The target is bacterial ribosomal RNA small subunit methyltransferase D.

Target sequence: MIKNRASNQSAAKQQASKNPTAKTKMGTGQVRIIAGQWRSRRLPIQDLEGLRPTTDRVRETLFNWLANDLVNARVLDCFGGSGALALEALSRYASFAKIIELQRSAALQLKENLNTLKCDRAEVINADTLVVLQRGCEQGFDVVFIDPPFRKGLAEKTIQLLDSQGWLNDGALIYVEIESELTTLTIPSSWKALKEKNAGQVSYRLYQYQPENTAEPIEDENHALAD

Starting nanobody, numbered sequentially along its chain: QVQLQESGGGLVQPGGSLRLSCAASGFTFSNYAMSWVRQAPGEGREWVSDILPFGTLIFYADSVKGRFTIARDNVKNTLYLLMDSLKSDDTAVYYCARMRRGFPLQSLEGLDHWGQGTQVTVSS

All structures and binding outcomes here are computed predictions, not laboratory measurements.

The first change is Phe27Trp, in the binder's CDR1 loop, where phenylalanine only grazes target Glu216. Introduced into the starting nanobody, it produces no net change in predicted binding. Tryptophan grazes the same residue, so its larger ring seems to find little more to grip. A backbone hydrogen bond appears between binder Gly102 and target Ser164, but the starting sequence remains the working design.

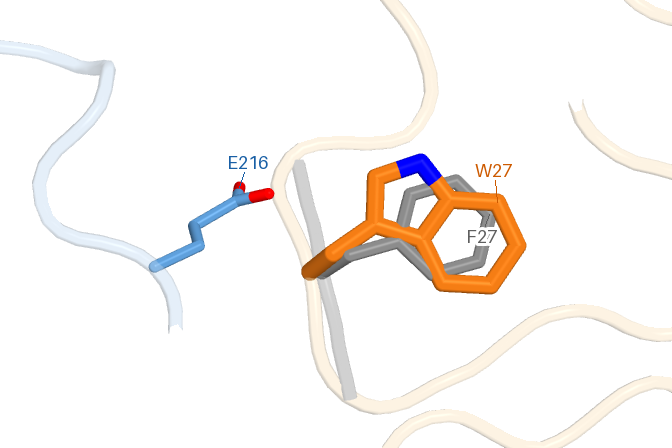
Phe27Trp near target Glu216, with the old binder laid onto the new pose, the old side chain gray, the new one orange and the target blue. Only one of the repeated predictions is pictured each time, with dashes for its possible hydrogen bonds; the description keeps to bonds found in a majority of the models.

Gly102Tyr alters a CDR3 glycine that lightly touches target Arg135 to Cys137 and Ser164 to Gly166. Modeling suggests that the binder loses much of its affinity. The variant cannot be reliably placed on the target, perhaps because the loop runs too close to leave room for a ring.

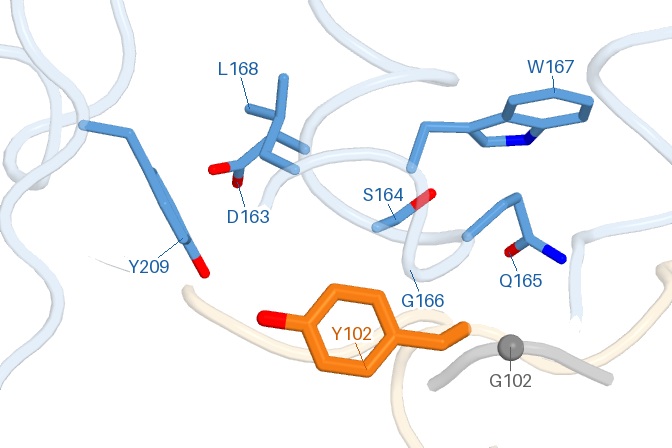
Gly102Tyr laid onto the earlier pose, with target Asp163 to Leu168 and Tyr209.

Leu52Glu replaces a CDR2 leucine that rests against target Gln160 and Leu161. Set against the working design, its predicted binding is far inferior. No dependable pose emerges, and a likely cost is burying a charge against a nonpolar patch of helix.

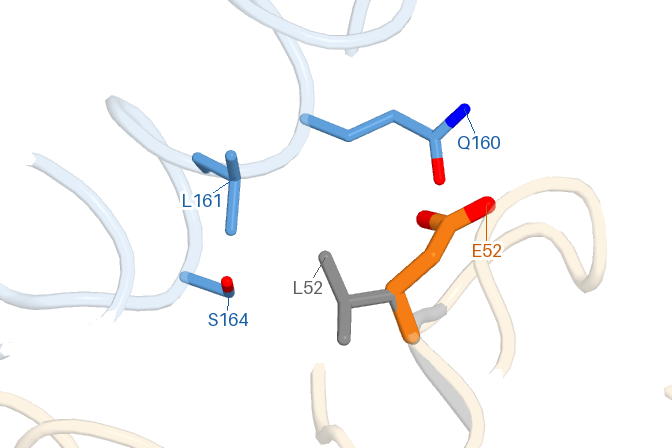
Leu52Glu laid onto the earlier pose, with target Gln160, Leu161 and Ser164.

Leu52Gly removes the side chain covering those same two target residues. This change produces a large loss in predicted binding, and the complex becomes uncertain. Since glycine adds no charge, the leucine's packing probably matters in itself.

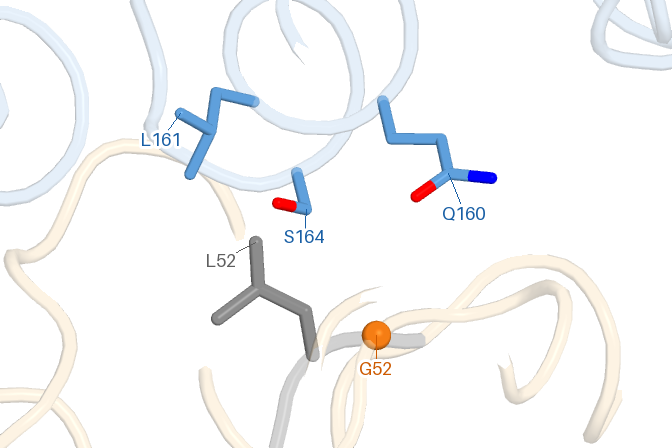
Leu52Gly beside target Gln160, Leu161 and Ser164.

Thr56Asp swaps out a CDR2 threonine that hydrogen-bonds to target Gln160. Modeled affinity falls sharply, and no trustworthy pose remains. Aspartate's side chain cannot donate a hydrogen bond as threonine's can, and nearby target Glu156 may repel it.

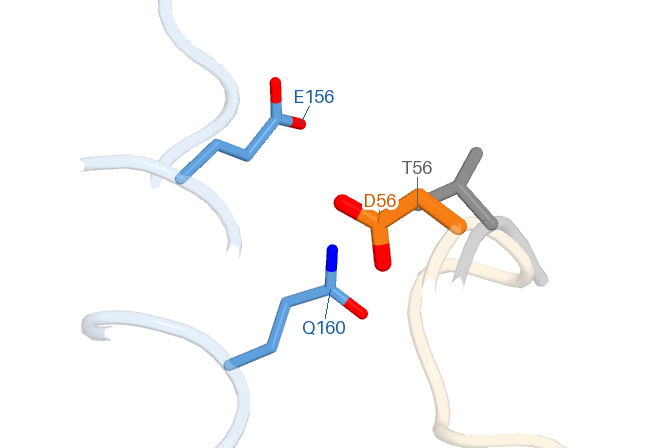
Thr56Asp laid onto the earlier pose, with target Glu156 and Gln160.

Leu52Arg puts a long, positive side chain where leucine meets target Gln160 and Leu161. Its predicted binding is far below the working design's, with no reliable placement. Taken with glutamate and glycine, this suggests that the site needs hydrophobic bulk.

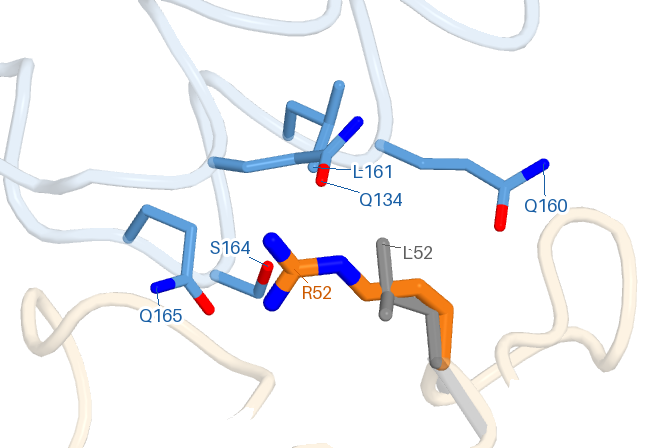
Leu52Arg laid onto the earlier pose, with target Gln134, Gln160, Leu161, Ser164 and Gln165.

Phe54Gly removes a CDR2 ring that lies against target Gln160, Thr186 and Pro188. In the working design, it causes a steep loss of computed binding. The pose is unresolved, plausibly because the ring no longer bridges the target's helix and neighboring loop.

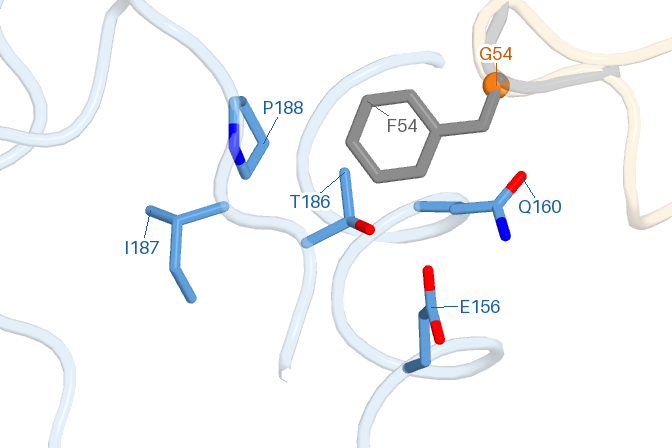
Phe54Gly laid onto the earlier pose, with target Glu156, Gln160 and Thr186 to Pro188.

Gly102Phe returns to the CDR3 glycine that skims the target around Ser164 to Gly166. Modeling indicates much lower affinity and gives no convincing complex. Phenylalanine lacks tyrosine's hydroxyl yet fares similarly, which points to ring bulk or the loss of glycine's backbone freedom.

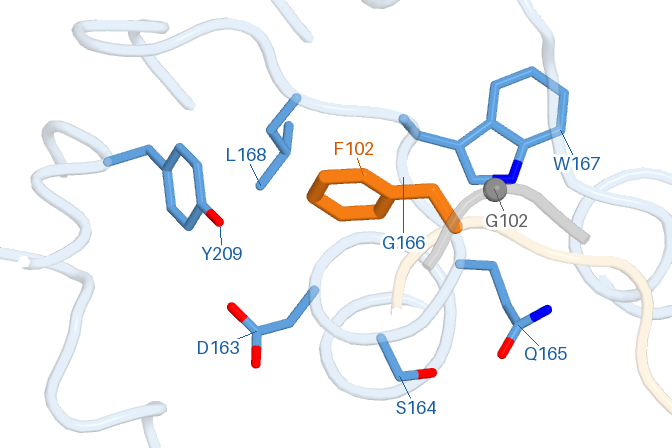
Gly102Phe laid onto the earlier pose, with target Asp163 to Leu168 and Tyr209.

Phe54Asp puts a short acid in place of the ring spanning target Gln160, Thr186 and Pro188. Compared with the working design, predicted binding is much poorer. The new contacts are uncertain, but aspartate probably cannot cover this surface, and it brings negative charge toward target Glu156.

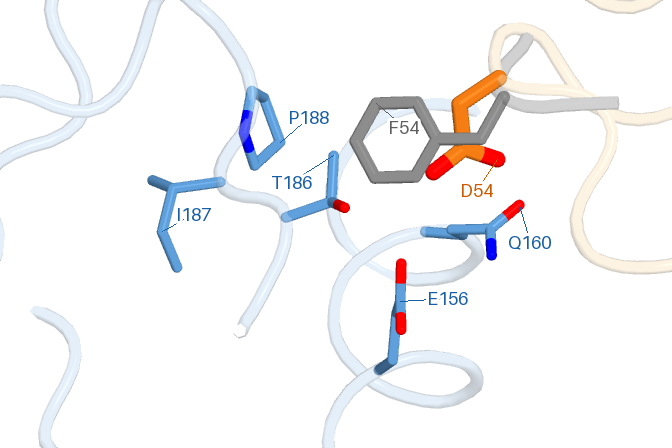
Phe54Asp laid onto the earlier pose, with target Glu156, Gln160 and Thr186 to Pro188.

Phe54Asn replaces the same ring with a neutral side chain of aspartate's size. It too produces a large predicted loss, without a settled pose. Charge alone therefore seems an insufficient explanation, as glycine, aspartate and asparagine all lack the ring's reach.

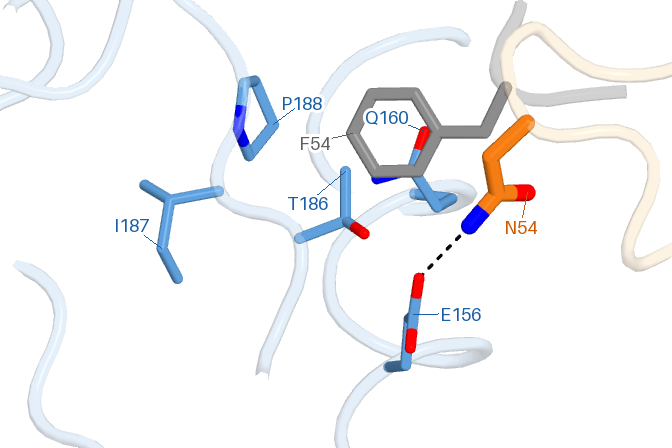
Phe54Asn beside target Glu156, Gln160 and Thr186 to Pro188.

Phe59Gln changes the CDR2 ring that leans on target Gln134. The modeled binder loses much of its affinity and has no well-defined position. A flexible, polar amide is presumably a poor substitute for that flat packing surface. The working design is still the starting sequence.

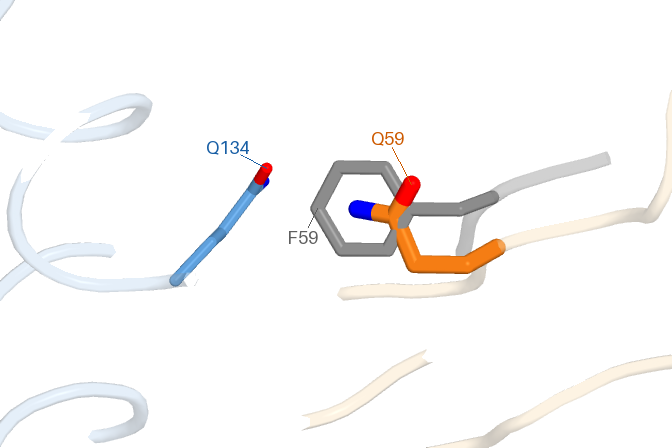
Phe59Gln beside target Gln134.

Ala33Val enlarges a CDR1 residue that makes no consistent target contact. Set against the working design, its predicted binding is superior, and the change is carried forward. Valine brushes target Ser164 and Gln165, and the pose shifts, with binder Asp112 now near the like-charged target Asp220. The added methyl groups may fill a gap or reseat the loops, though such light contacts do not fully explain the gain.

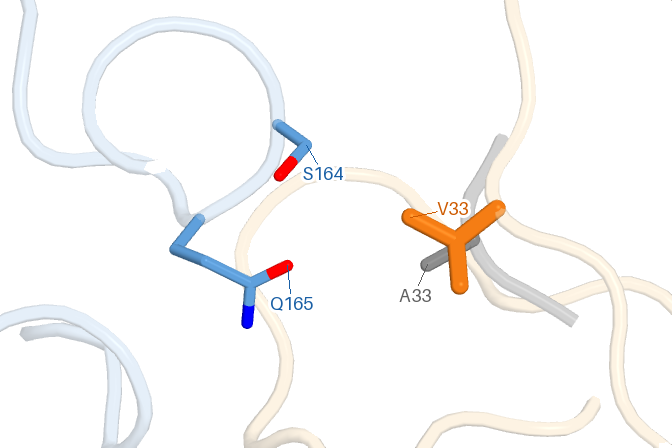
Ala33Val beside target Ser164 and Gln165.

Asn31Arg changes another CDR1 residue with no steady partner on the target. Added to the working design, it produces a large gain in predicted binding and is kept alongside Val33. Arginine forms a salt bridge with target Glu212, and its length and positive charge probably suit this acidic stretch near the target's C terminus. Binder Asp112 also comes near target Glu219, another pairing of like charges.

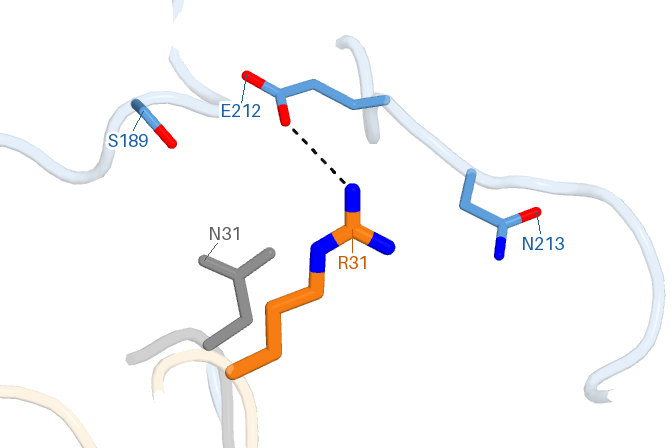
Asn31Arg beside target Ser189, Glu212 and Asn213.

Val33Gly strips away the side chain that brushes target Ser164 and Gln165. Modeling suggests a large drop in affinity, so valine stays. Glycine makes no lasting contact, and binder Asp112 is no longer close to target Glu219. With valine outperforming both alanine and glycine, some bulk here appears to support the interface.

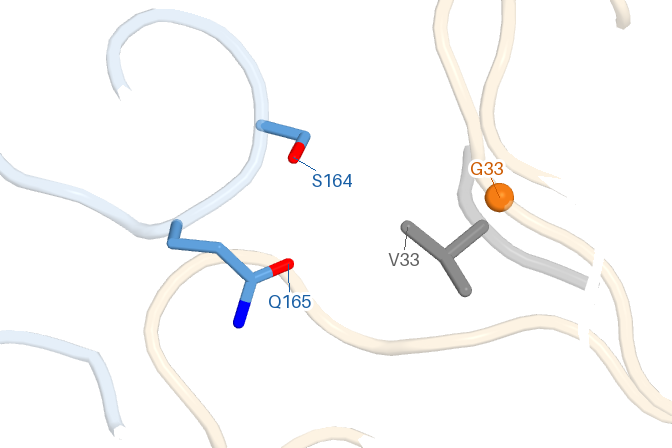
Val33Gly beside target Ser164 and Gln165.

Leu57Ile reshapes a CDR2 side chain nestled against target Lys157, Gln160 and Leu161. Its predicted binding is inferior to that of the working design, which keeps leucine. Isoleucine still touches the first two but loses target Leu161, and binder Asp112 again parts from target Glu219. The two side chains are isomers, so branching nearer the backbone likely spoils the fit.

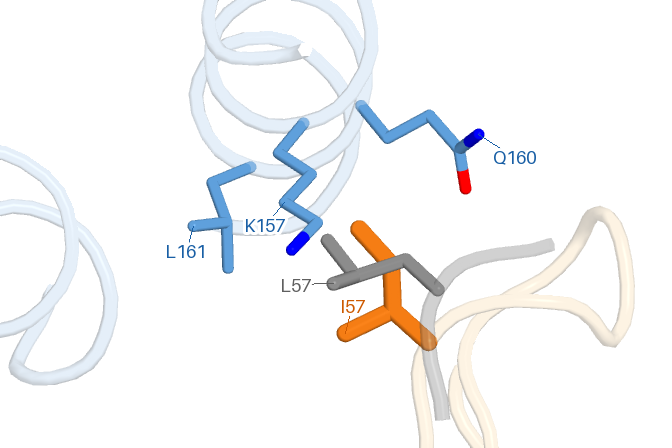
Leu57Ile beside target Lys157, Gln160 and Leu161.

Pro104Val replaces the CDR3 proline that sits against target Arg135. The change brings a large loss in computed binding and is dropped. Valine preserves that contact, but the pose shifts, binder Arg101 loses a hydrogen bond to target Tyr209, and binder Asp112 leaves target Glu219. Proline's rigid ring may hold the loop in a shape that its neighbors depend on.

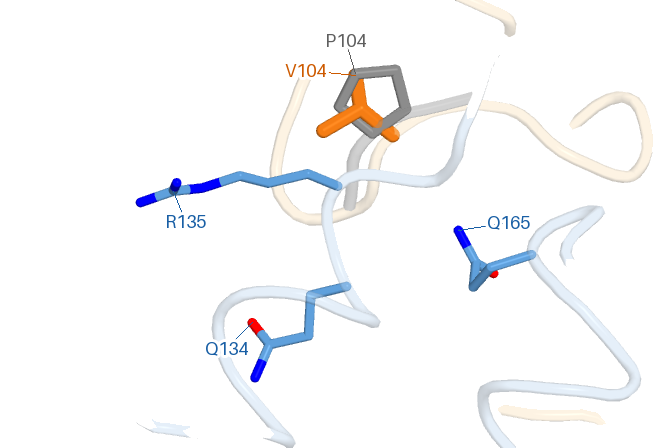
Pro104Val beside target Gln134, Arg135 and Gln165.

Phe54Arg exchanges the CDR2 ring on target Gln160, Thr186 and Pro188 for a long, basic side chain. Modeling suggests that the binder retains its affinity, and the working design keeps phenylalanine. Arginine packs against target Gln160 and Thr186, hydrogen-bonds to the latter's backbone and forms a salt bridge with target Glu156. Unlike the short replacements, it seems to span the site, with polar bonds offsetting the lost contact with target Pro188.

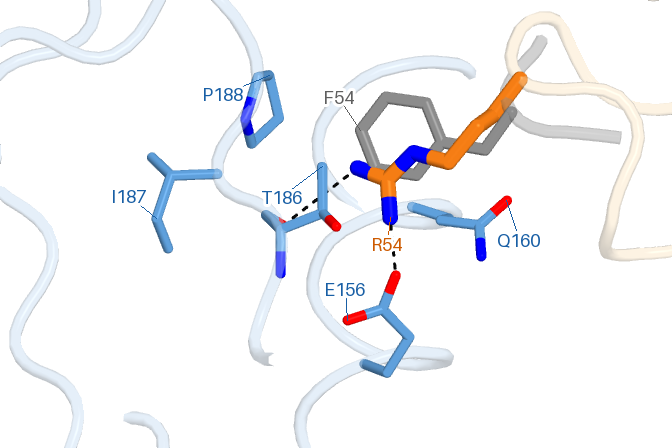
Phe54Arg beside target Glu156, Gln160 and Thr186 to Pro188.

The best design overall carries Ala33Val and Asn31Arg. Its interface is modeled with confidence, and its predicted binding is far better than the starting nanobody's.

Final sequence: QVQLQESGGGLVQPGGSLRLSCAASGFTFSRYVMSWVRQAPGEGREWVSDILPFGTLIFYADSVKGRFTIARDNVKNTLYLLMDSLKSDDTAVYYCARMRRGFPLQSLEGLDHWGQGTQVTVSS

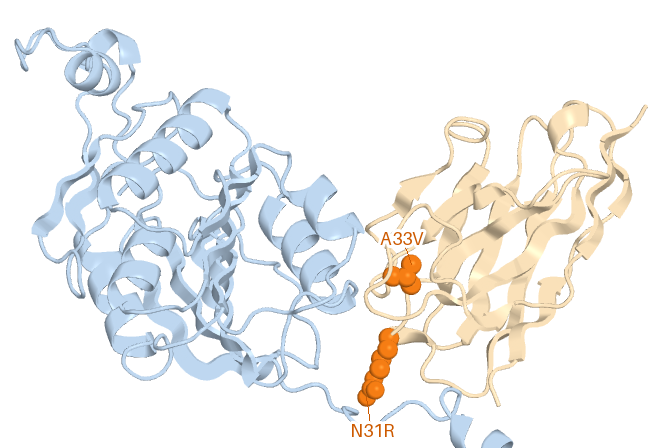
The final complex, with the target pale blue, the binder pale orange and the binder's Arg31 and Val33 side chains as orange spheres.

Against this target, the predictions favor a largely hydrophobic CDR2 covering the helix at target Gln160 and Leu161, with leucines at binder positions 52 and 57 and a hydrogen-bonding threonine at 56. Binder position 54 appears to need enough reach to touch target Thr186, which phenylalanine or arginine supplies, while 59 favors its ring against target Gln134.

In CDR3, the predictions favor glycine at 102 and proline at 104. Binder Phe103, Leu105 and Gln106 supply hydrogen bonds to target Gln165 and Gln134, although no variant tests them. The predicted gains come from CDR1 positions that initially lack steady contacts: valine at 33 for modest bulk, and arginine at 31 to pair with target Glu212.

For the binder, the predictions argue against charge or glycine at 52, short side chains at 54, aspartate at 56, isoleucine at 57, glutamine at 59, aromatic rings at 102, valine at 104 and glycine at 33.